User: What surface does this nanobody cover on its target, a bacterial cupin type-2 domain-containing protein?

Target sequence: MKEAKVSRKVFCTQLKGSQRFLRLLGDSNKVKGLKAGLVTLKPKESMGEHKTENKEEALIILKGSAMAYFGKNHKLKIPENSFVFIPPETLHNIKNCGSKILQYVYVTAQVVFSKSR

Starting nanobody: QVQLVESGGGLVQAGDSLRLSCAASGRTSDIAYMAWFRQAPGKEREFVAAILGPKDSTYYADSVRGRFTISKDNAKNTVNLRMNSLKSEDTAIYYCAAKTSFTDISKVIRGEKLYWGQGTQVTVSS

Predicted complex (target, then binder):
């Protein structure tokens, strides 16, 4: 599959490898608002605390389990094969608190606010 | 094990725009954050902006929010800082920085254990 030409074509990418992250979908694919990546975290690693801003986010846990922190006092253990939705303006951190490799896909989509009167 | 080279600095007038670039080399696959800091004469180095590579989440110091834009371009491991509406107080040496571990943004903002470039001078005349 050629990647030199940026176009909006159907493509498929196998989720292989153990890199800390691999971008799956982004600006180079001429997509309107989706971004996606594959994240691999070793035990005790985390993405670090960050905010969704004007985006909605979905996570799909492929291997291992995650501890998700939402703000100061909210945490949630998320097992393998889970789907997670994170709304806009949400401070969160995804951490591998287990003993196995955590691997997950994230997908973000920008939220467009429409004004109607 | 990461080398950073800044470019794009120079002398401009207040109100002008300028684009800084930073190219990373070496063990770049481990980079989690790319960031810009600046140091004005007689002042401590201060955080300007950062971008989290995987998610493209961006962070700005309050003094530059709305005027500066950090972005990654299509060339891997290159980060840019577009500086609009420049003011004389933006005069500083601008440093590119990289963090090779995922961590809370607060540690990046404090400049903890970053790789640093040599800096590029930006001078804004009034």
């Amino acid at each position: 599959m050629k990647e030199a030409k940026v176009s909006r074509k159907v493509f498929c990418t196998q989720l292989k490898g153990s890199q800390r992250f691999l971008r799956l979908l982004g600006d180079s694919n001429k997509v309107k608002g989706l971004k996606a990546g594959l994240v691999t975290l070793k035990p005790k690693e985390s993405m670090g605390e960050h905010k969704t801003e004007n985006k909605e986010e979905a996570l799909i846990i492929l291997k291992g389990s995650a501890m998700a922190y939402f703000g100061k006092n909210h945490k949630l253990k998320i097992p393998e094969n889970s789907f997670v939705f994170i709304p806009p303006e949400t401070l969160h951190n995804i951490k591998n608190c287990g003993s196995k490799i955590l691997q997950y896909v994230y997908v973000t989509a920008q939220v467009v606010f429409s004004k109607s009167r | 094990q990461v080398q950073l080279v800044e470019s794009g600095g120079g002398l401009v007038q207040a109100g002008d725009s300028l684009r800084l670039s930073c190219a990373a080399s070496g063990r770049t696959s481990d980079i989690a954050y790319m960031a810009w800091f600046r140091q004005a004469p007689g002042k401590e180095r201060e955080f300007v902006a950062a971008i989290l590579g995987p998610k493209d989440s961006t962070y700005y110091a309050d003094s530059v929010r709305g005027r500066f834009t950090i972005s990654k371009d299509n060339a891997k491991n290159t980060v840019n800082l577009r500086m609009n509406s420049l003011k004389s107080e933006d005069t500083a040496i601008y440093y590119c920085a990289a963090k090779t571990s995922f961590t809370d943004i607060s540690k990046v903002i404090r400049g903890e254990k970053l790789y640093w470039g040599q800096g590029t001078q930006v001078t804004v005349s009034s």

Advisor: The binder's CDR2 and CDR3 cover a target loop around Met47 and His50, plus nearby strands carrying Phe21, Arg23, Lys35 and Tyr106. Numbering is sequential along each chain, not an antibody scheme. All complexes here are modelled, so every binding outcome is a prediction. Each round alters the template, the best design so far.

User: What does L52N do? Leu52, in CDR2, rests against target His50.

Advisor: The modelled interaction gets stronger, and this becomes the template. Asn52 hydrogen-bonds to the target's Met47 backbone, while binder Ser57 takes up the His50 contact. An amide probably suits this exposed backbone better than leucine does.

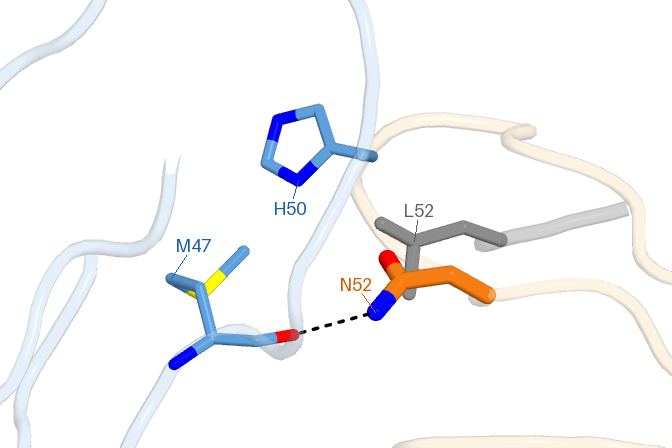
L52N near target Met47 and His50, with the old side chain gray, the new one orange and target residues blue. Each close-up shows one of several predicted models, with close polar atoms joined by dashes; a bond that most other predictions lack is treated as absent in the text.

User: And K55R/D56E in CDR2? Lys55 lies against target Met47, His50 and Tyr106 and pairs with Glu57; Asp56 pairs with target Lys35.

Advisor: Computed binding goes up, and both changes stay. Arg55 keeps lysine's contacts and adds a hydrogen bond to His50, while Glu56 forms salt bridges with target Arg23 and Lys35. Longer reach may help, though neither change is tested alone.

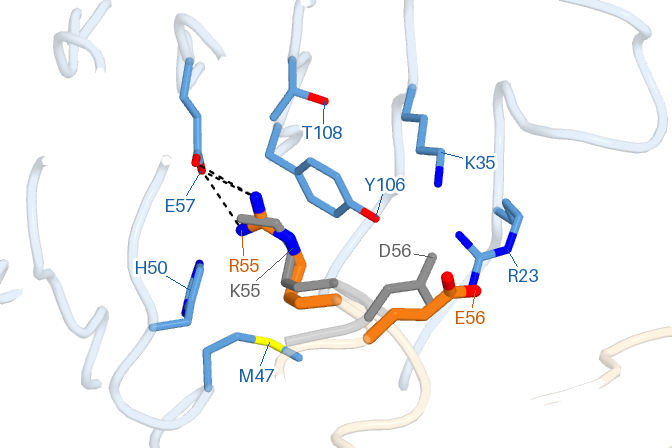
K55R/D56E among target Arg23, Lys35, His50 and Glu57.

User: What about R55M, replacing the partner of target His50 and Glu57?

Advisor: The prediction is about level, so Arg55 stays. Methionine loses the hydrogen bond and salt bridge but still packs against target Met47, His50 and Tyr106. That suggests packing matters more than charge here, although a new salt bridge from binder Asp104 to target Lys95 may compensate.

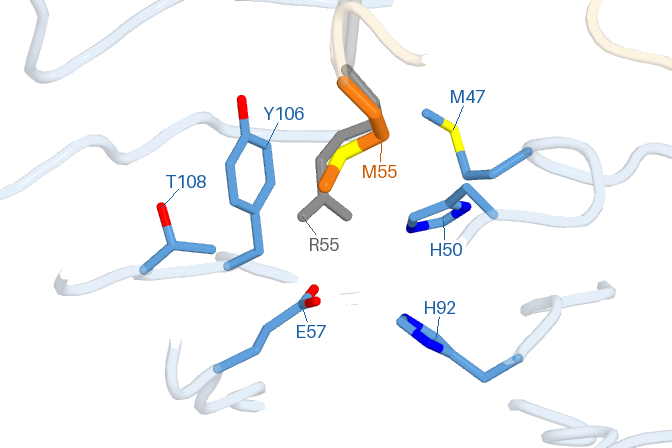
R55M beside target Met47, His50, Glu57 and Tyr106.

User: Gly53, in CDR2, hydrogen-bonds through its backbone to target Arg23. How does G53V fare?

Advisor: It comes out far behind in the prediction. Val53 has no steady contact, the binder shifts, and its Phe102 leaves target Leu41 and Glu45. Valine may disturb the loop in this particular template.

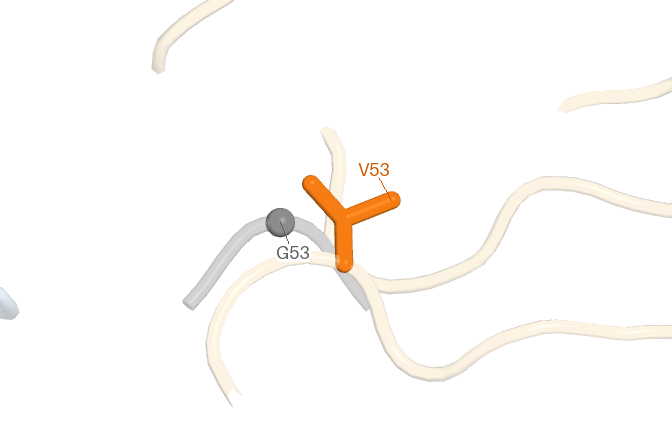
G53V, with no target residue near enough to draw.

User: And S101M in CDR3, where serine only grazes target Arg20 and Glu45?

Advisor: The calculation strongly disfavors it. Methionine grazes the same residues, so the contacts leave the drop unexplained.

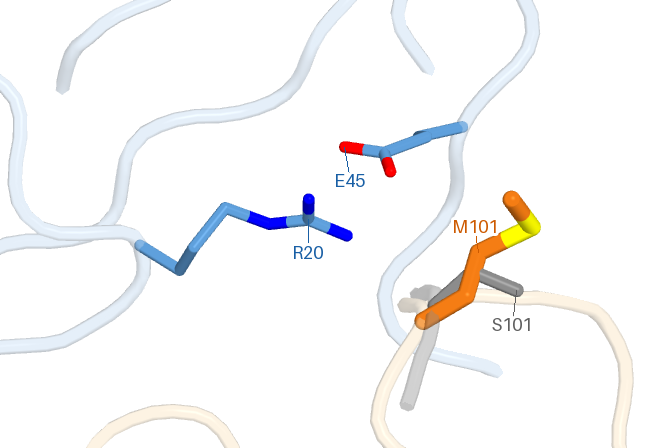
S101M near target Arg20 and Glu45.

User: Phe102, in CDR3, nestles against target Arg20, Leu41, Glu45 and Met47. What does F102Y do?

Advisor: Computed binding goes down sharply. The binder shifts, Tyr102 loses Leu41 and Glu45, and binder Thr103 and Asp104 lose backbone hydrogen bonds to target Ser46. The site probably has little room for a hydroxyl.

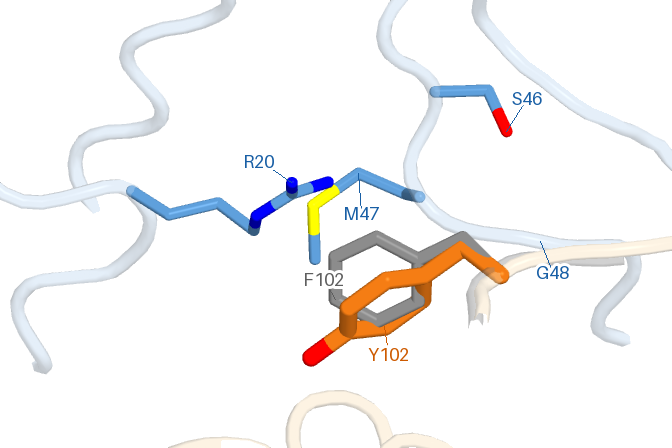
F102Y near target Arg20, Ser46, Met47 and Gly48, with the old binder laid onto the new pose.

User: How about S57Y/T103V? Ser57, in CDR2, touches target His50, and Thr103, in CDR3, bonds backbone to backbone with target Ser46.

Advisor: The modelled interaction gets weaker. Tyr57 packs against Met47 and His50, but binder Arg55 loses His50, and Val103 only brushes Ser46. Either loss could be responsible.

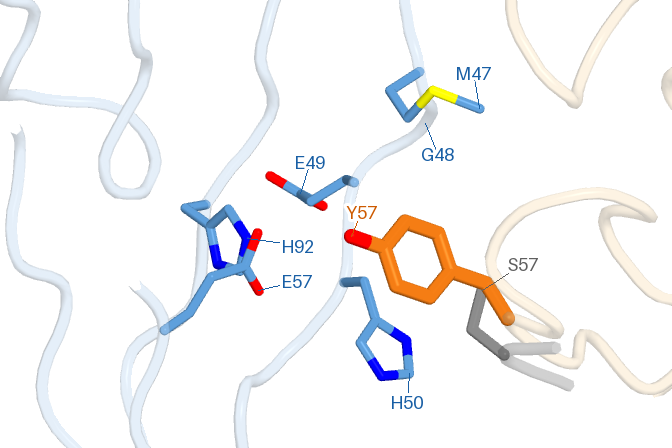
S57Y near target Met47 and His50.

User: And P54W/T100W/F102H? Pro54, in CDR2, packs against target Phe21 and Met47, its backbone bonding to Arg23 and Tyr106. Thr100, in CDR3, skims target Arg20, and Phe102 sits by Leu41.

Advisor: This falls far behind in the prediction. The binder moves, Trp54 and His102 pack only against Phe21, and Trp100 finds no steady partner. Losing both residues' packing around Met47 is a plausible cause, but blame cannot be divided.

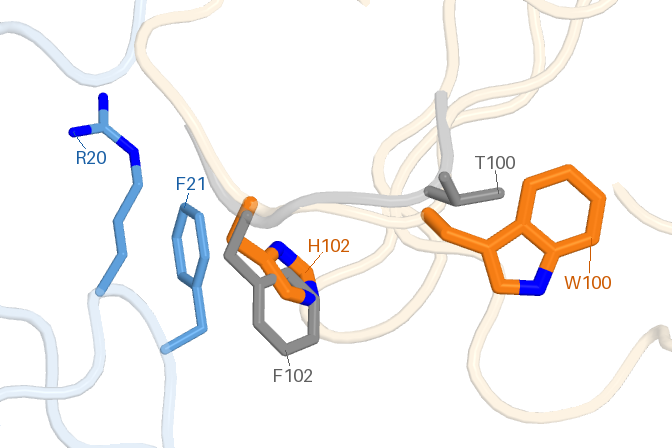
T100W/F102H near target Arg20 and Phe21, with the old binder laid onto the new pose.

User: What of G53Y/Y59W in CDR2? Gly53 bonds to target Arg23, and Tyr59 to the target's Glu49 backbone.

Advisor: The calculation disfavors the pair. Tyr53 makes no lasting contact, and Trp59 trades its hydrogen bond for packing on Glu49 and His50. Binder backbone bonds to target Arg23 and Ser46 also disappear, suggesting the larger rings unsettle the fit.

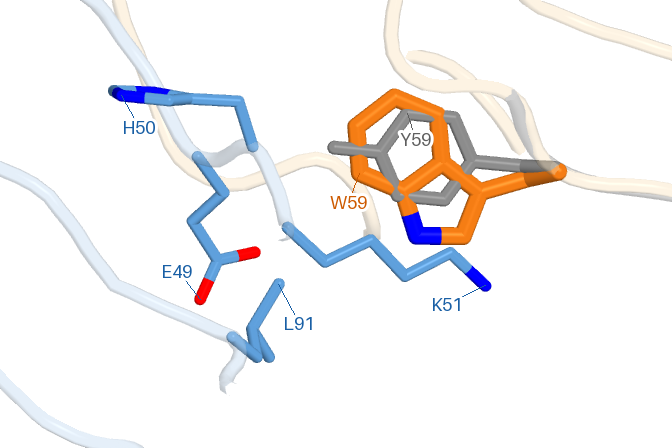
Y59W near target Glu49, His50 and Lys51, with the old binder laid onto the new pose.

User: And E56D/Y59L/F102L? The old residues meet, respectively, the target's Arg23 and Lys35, its Glu49 backbone, and its Leu41 patch.

Advisor: Computed binding goes down a long way, with no reliable placement of the binder. Shortening the acid and removing both rings may sacrifice too much, but there are no contacts to confirm that.

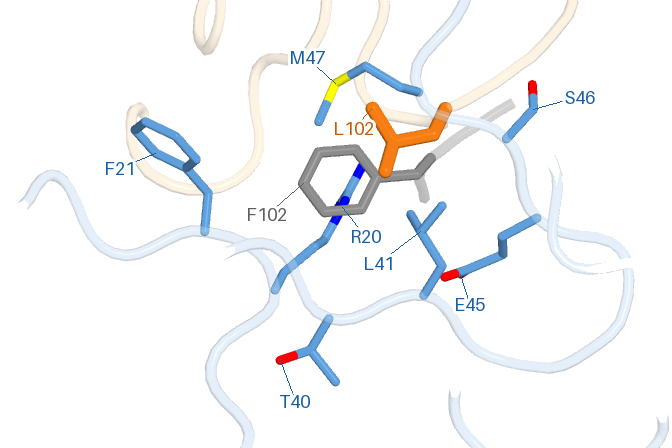
F102L near target Arg20, Leu41 and Met47.

User: What about G53V/S57Y/K107S? Gly53 bonds to target Arg23, Ser57 touches target His50, and Lys107, in CDR3, has no steady contact.

Advisor: It comes out ahead in the prediction and becomes the template. Tyr57 spreads over target His50, Lys51 and Glu53, Val53 just brushes Arg23, and Ser107 stays clear of the target. Binder framework Lys72 also stops crowding the like-charged Arg23. Broader packing and less repulsion may help, but no single change earns the credit. G53V and S57Y both appeared in disfavored designs, so context evidently matters.

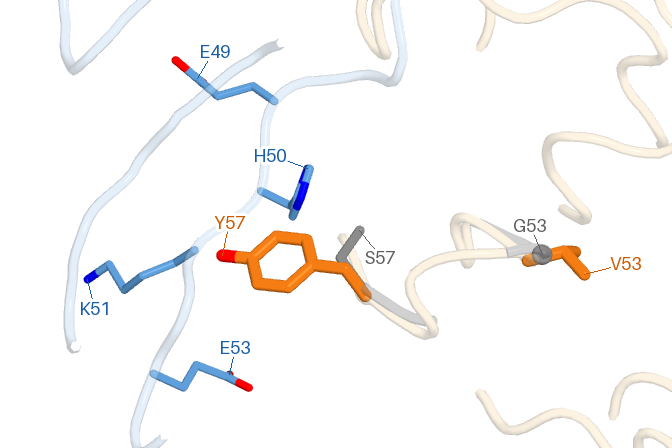
G53V/S57Y near target His50, Lys51 and Glu53.

User: And R55T/E56D/Y57S? These CDR2 residues cover target Met47, His50 and Tyr106, pair with Glu57, Arg23 and Lys35, and reach Lys51 and Glu53.

Advisor: The modelled interaction gets much weaker. Thr55 keeps only His50, which Ser57 hardly reaches. Asp56 holds Lys35 but loses Arg23 and sits near the like-charged target Asp27. The shorter side chains probably cannot span this surface.

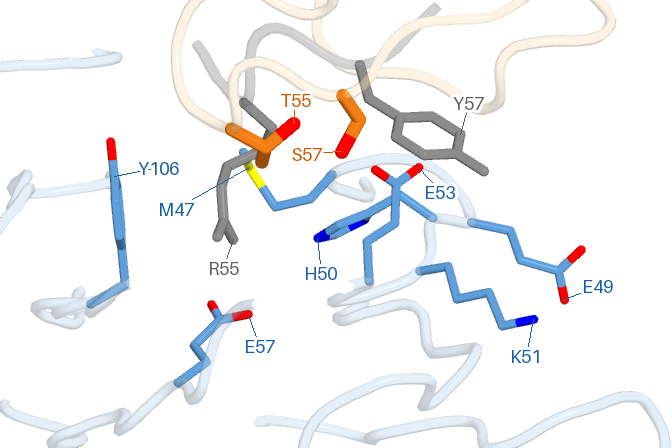
R55T/Y57S near target Met47, His50, Glu57 and Tyr106.

User: How does T103P/D104T fare? Both CDR3 residues hydrogen-bond to target Ser46, and Asp104 also to target Asn93.

Advisor: It is heavily disfavored by the calculation, and no trustworthy pose emerges. Proline lacks a backbone NH and threonine lacks the carboxylate, so that bonding network may be disrupted.

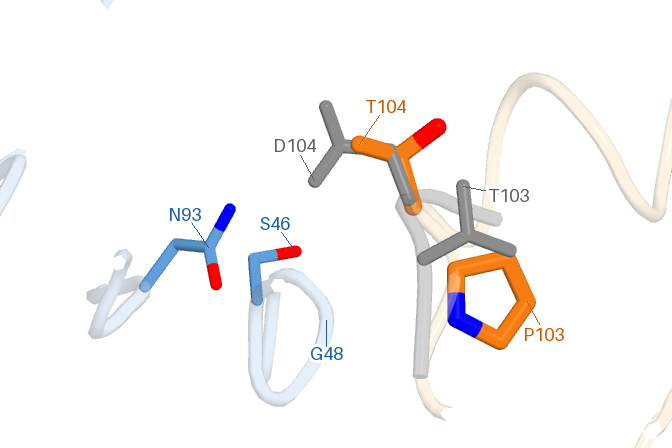
T103P/D104T near target Ser46, Gly48 and Asn93.

User: And S101T/T103L? Ser101 skims target Arg20 and Glu45, while Thr103 bonds to the target's Ser46 backbone.

Advisor: Computed binding goes down steeply. Thr101 grazes Glu45, and Leu103 loses its backbone bond, only brushing target Lys44 and Ser46. Binder Arg55 also lets go of target His50, so a CDR3 disturbance may spread to CDR2.

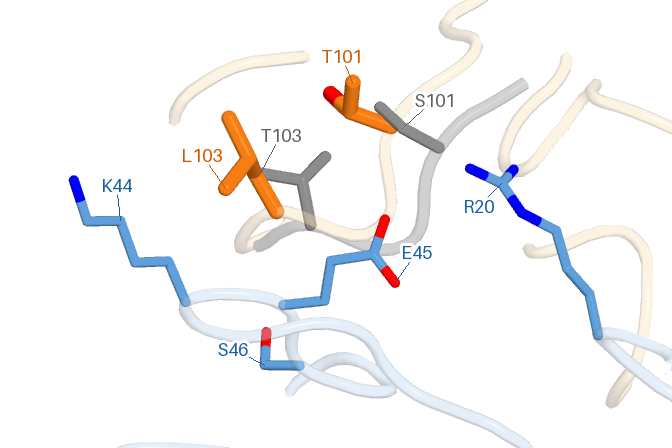
S101T/T103L near target Arg20, Lys44, Glu45 and Ser46.

User: What does P54R do, where proline lies against target Phe21 and Met47?

Advisor: The design lands far behind in the prediction, without a dependable pose. Proline's compact, rigid ring probably shapes CDR2, and arginine would bring positive charge near target Arg20 and Arg23.

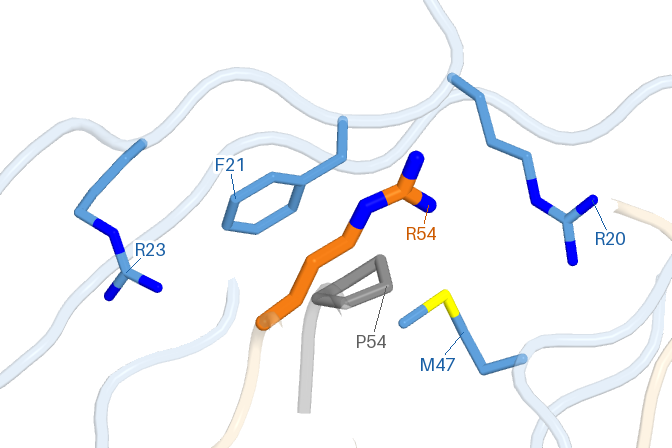
P54R near target Arg20, Phe21, Arg23 and Met47.

User: And Y57R/Y59H? Tyr57 covers target His50, Lys51 and Glu53, and Tyr59 bonds to the target's Glu49 backbone.

Advisor: The modelled interaction gets far weaker, and the binder's position is uncertain. Losing the tyrosines' packing and reach is a possible cause, but the changes cannot be separated.

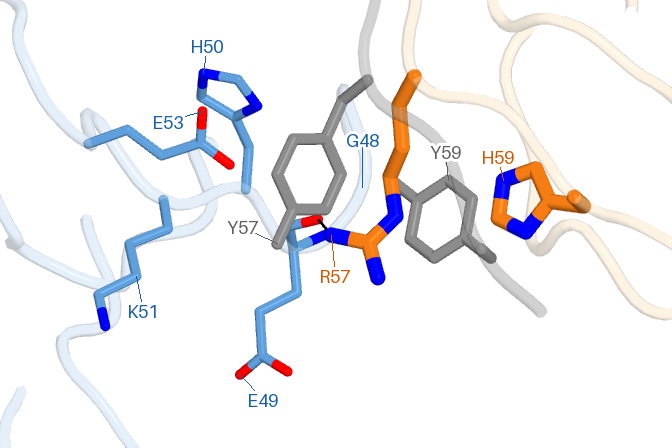
Y57R/Y59H near target Glu49, His50, Lys51 and Glu53.

User: Which design is best overall?

Advisor: The one carrying L52N/G53V/K55R/D56E/S57Y/K107S. Its predicted binding is far stronger than the start's, with moderate confidence in the modelled interface.

Final nanobody: QVQLVESGGGLVQAGDSLRLSCAASGRTSDIAYMAWFRQAPGKEREFVAAINVPREYTYYADSVRGRFTISKDNAKNTVNLRMNSLKSEDTAIYYCAAKTSFTDISSVIRGEKLYWGQGTQVTVSS

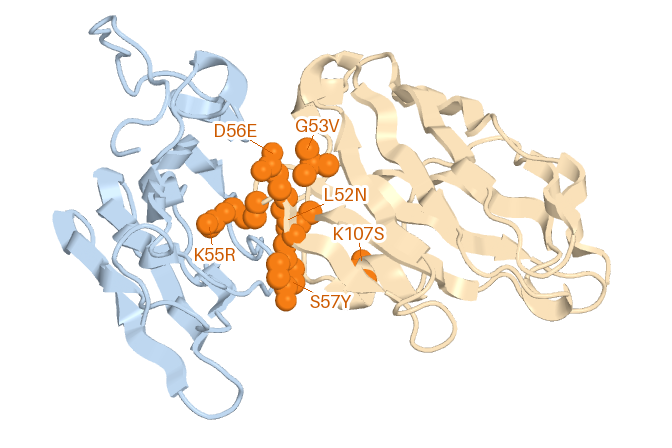
The final complex, with the target pale blue, the binder pale orange and changed side chains as orange spheres.

User: What does this target want from a binder?

Advisor: In CDR2, the predictions favor asparagine at 52 for the target's Met47 backbone and proline at 54 against target Phe21. Position 55 suits a long side chain, charged or not, across target Met47, His50 and Tyr106. The best design also has Glu56 reaching target Arg23 and Lys35, and tyrosines at 57 and 59 along the target's His50 loop, though these were only tested in combinations.

In CDR3, they favor Phe102 against target Leu41 and Met47, with Thr103 and Asp104 hydrogen-bonding to target Ser46.

They disfavor tyrosine at 102, arginine at 54, methionine at 101, shortening 55 to 57 together, and combinations that loosen the Ser46 bonds. Valine at 53 is disfavored alone and succeeds in the calculation only alongside Tyr57 and Ser107.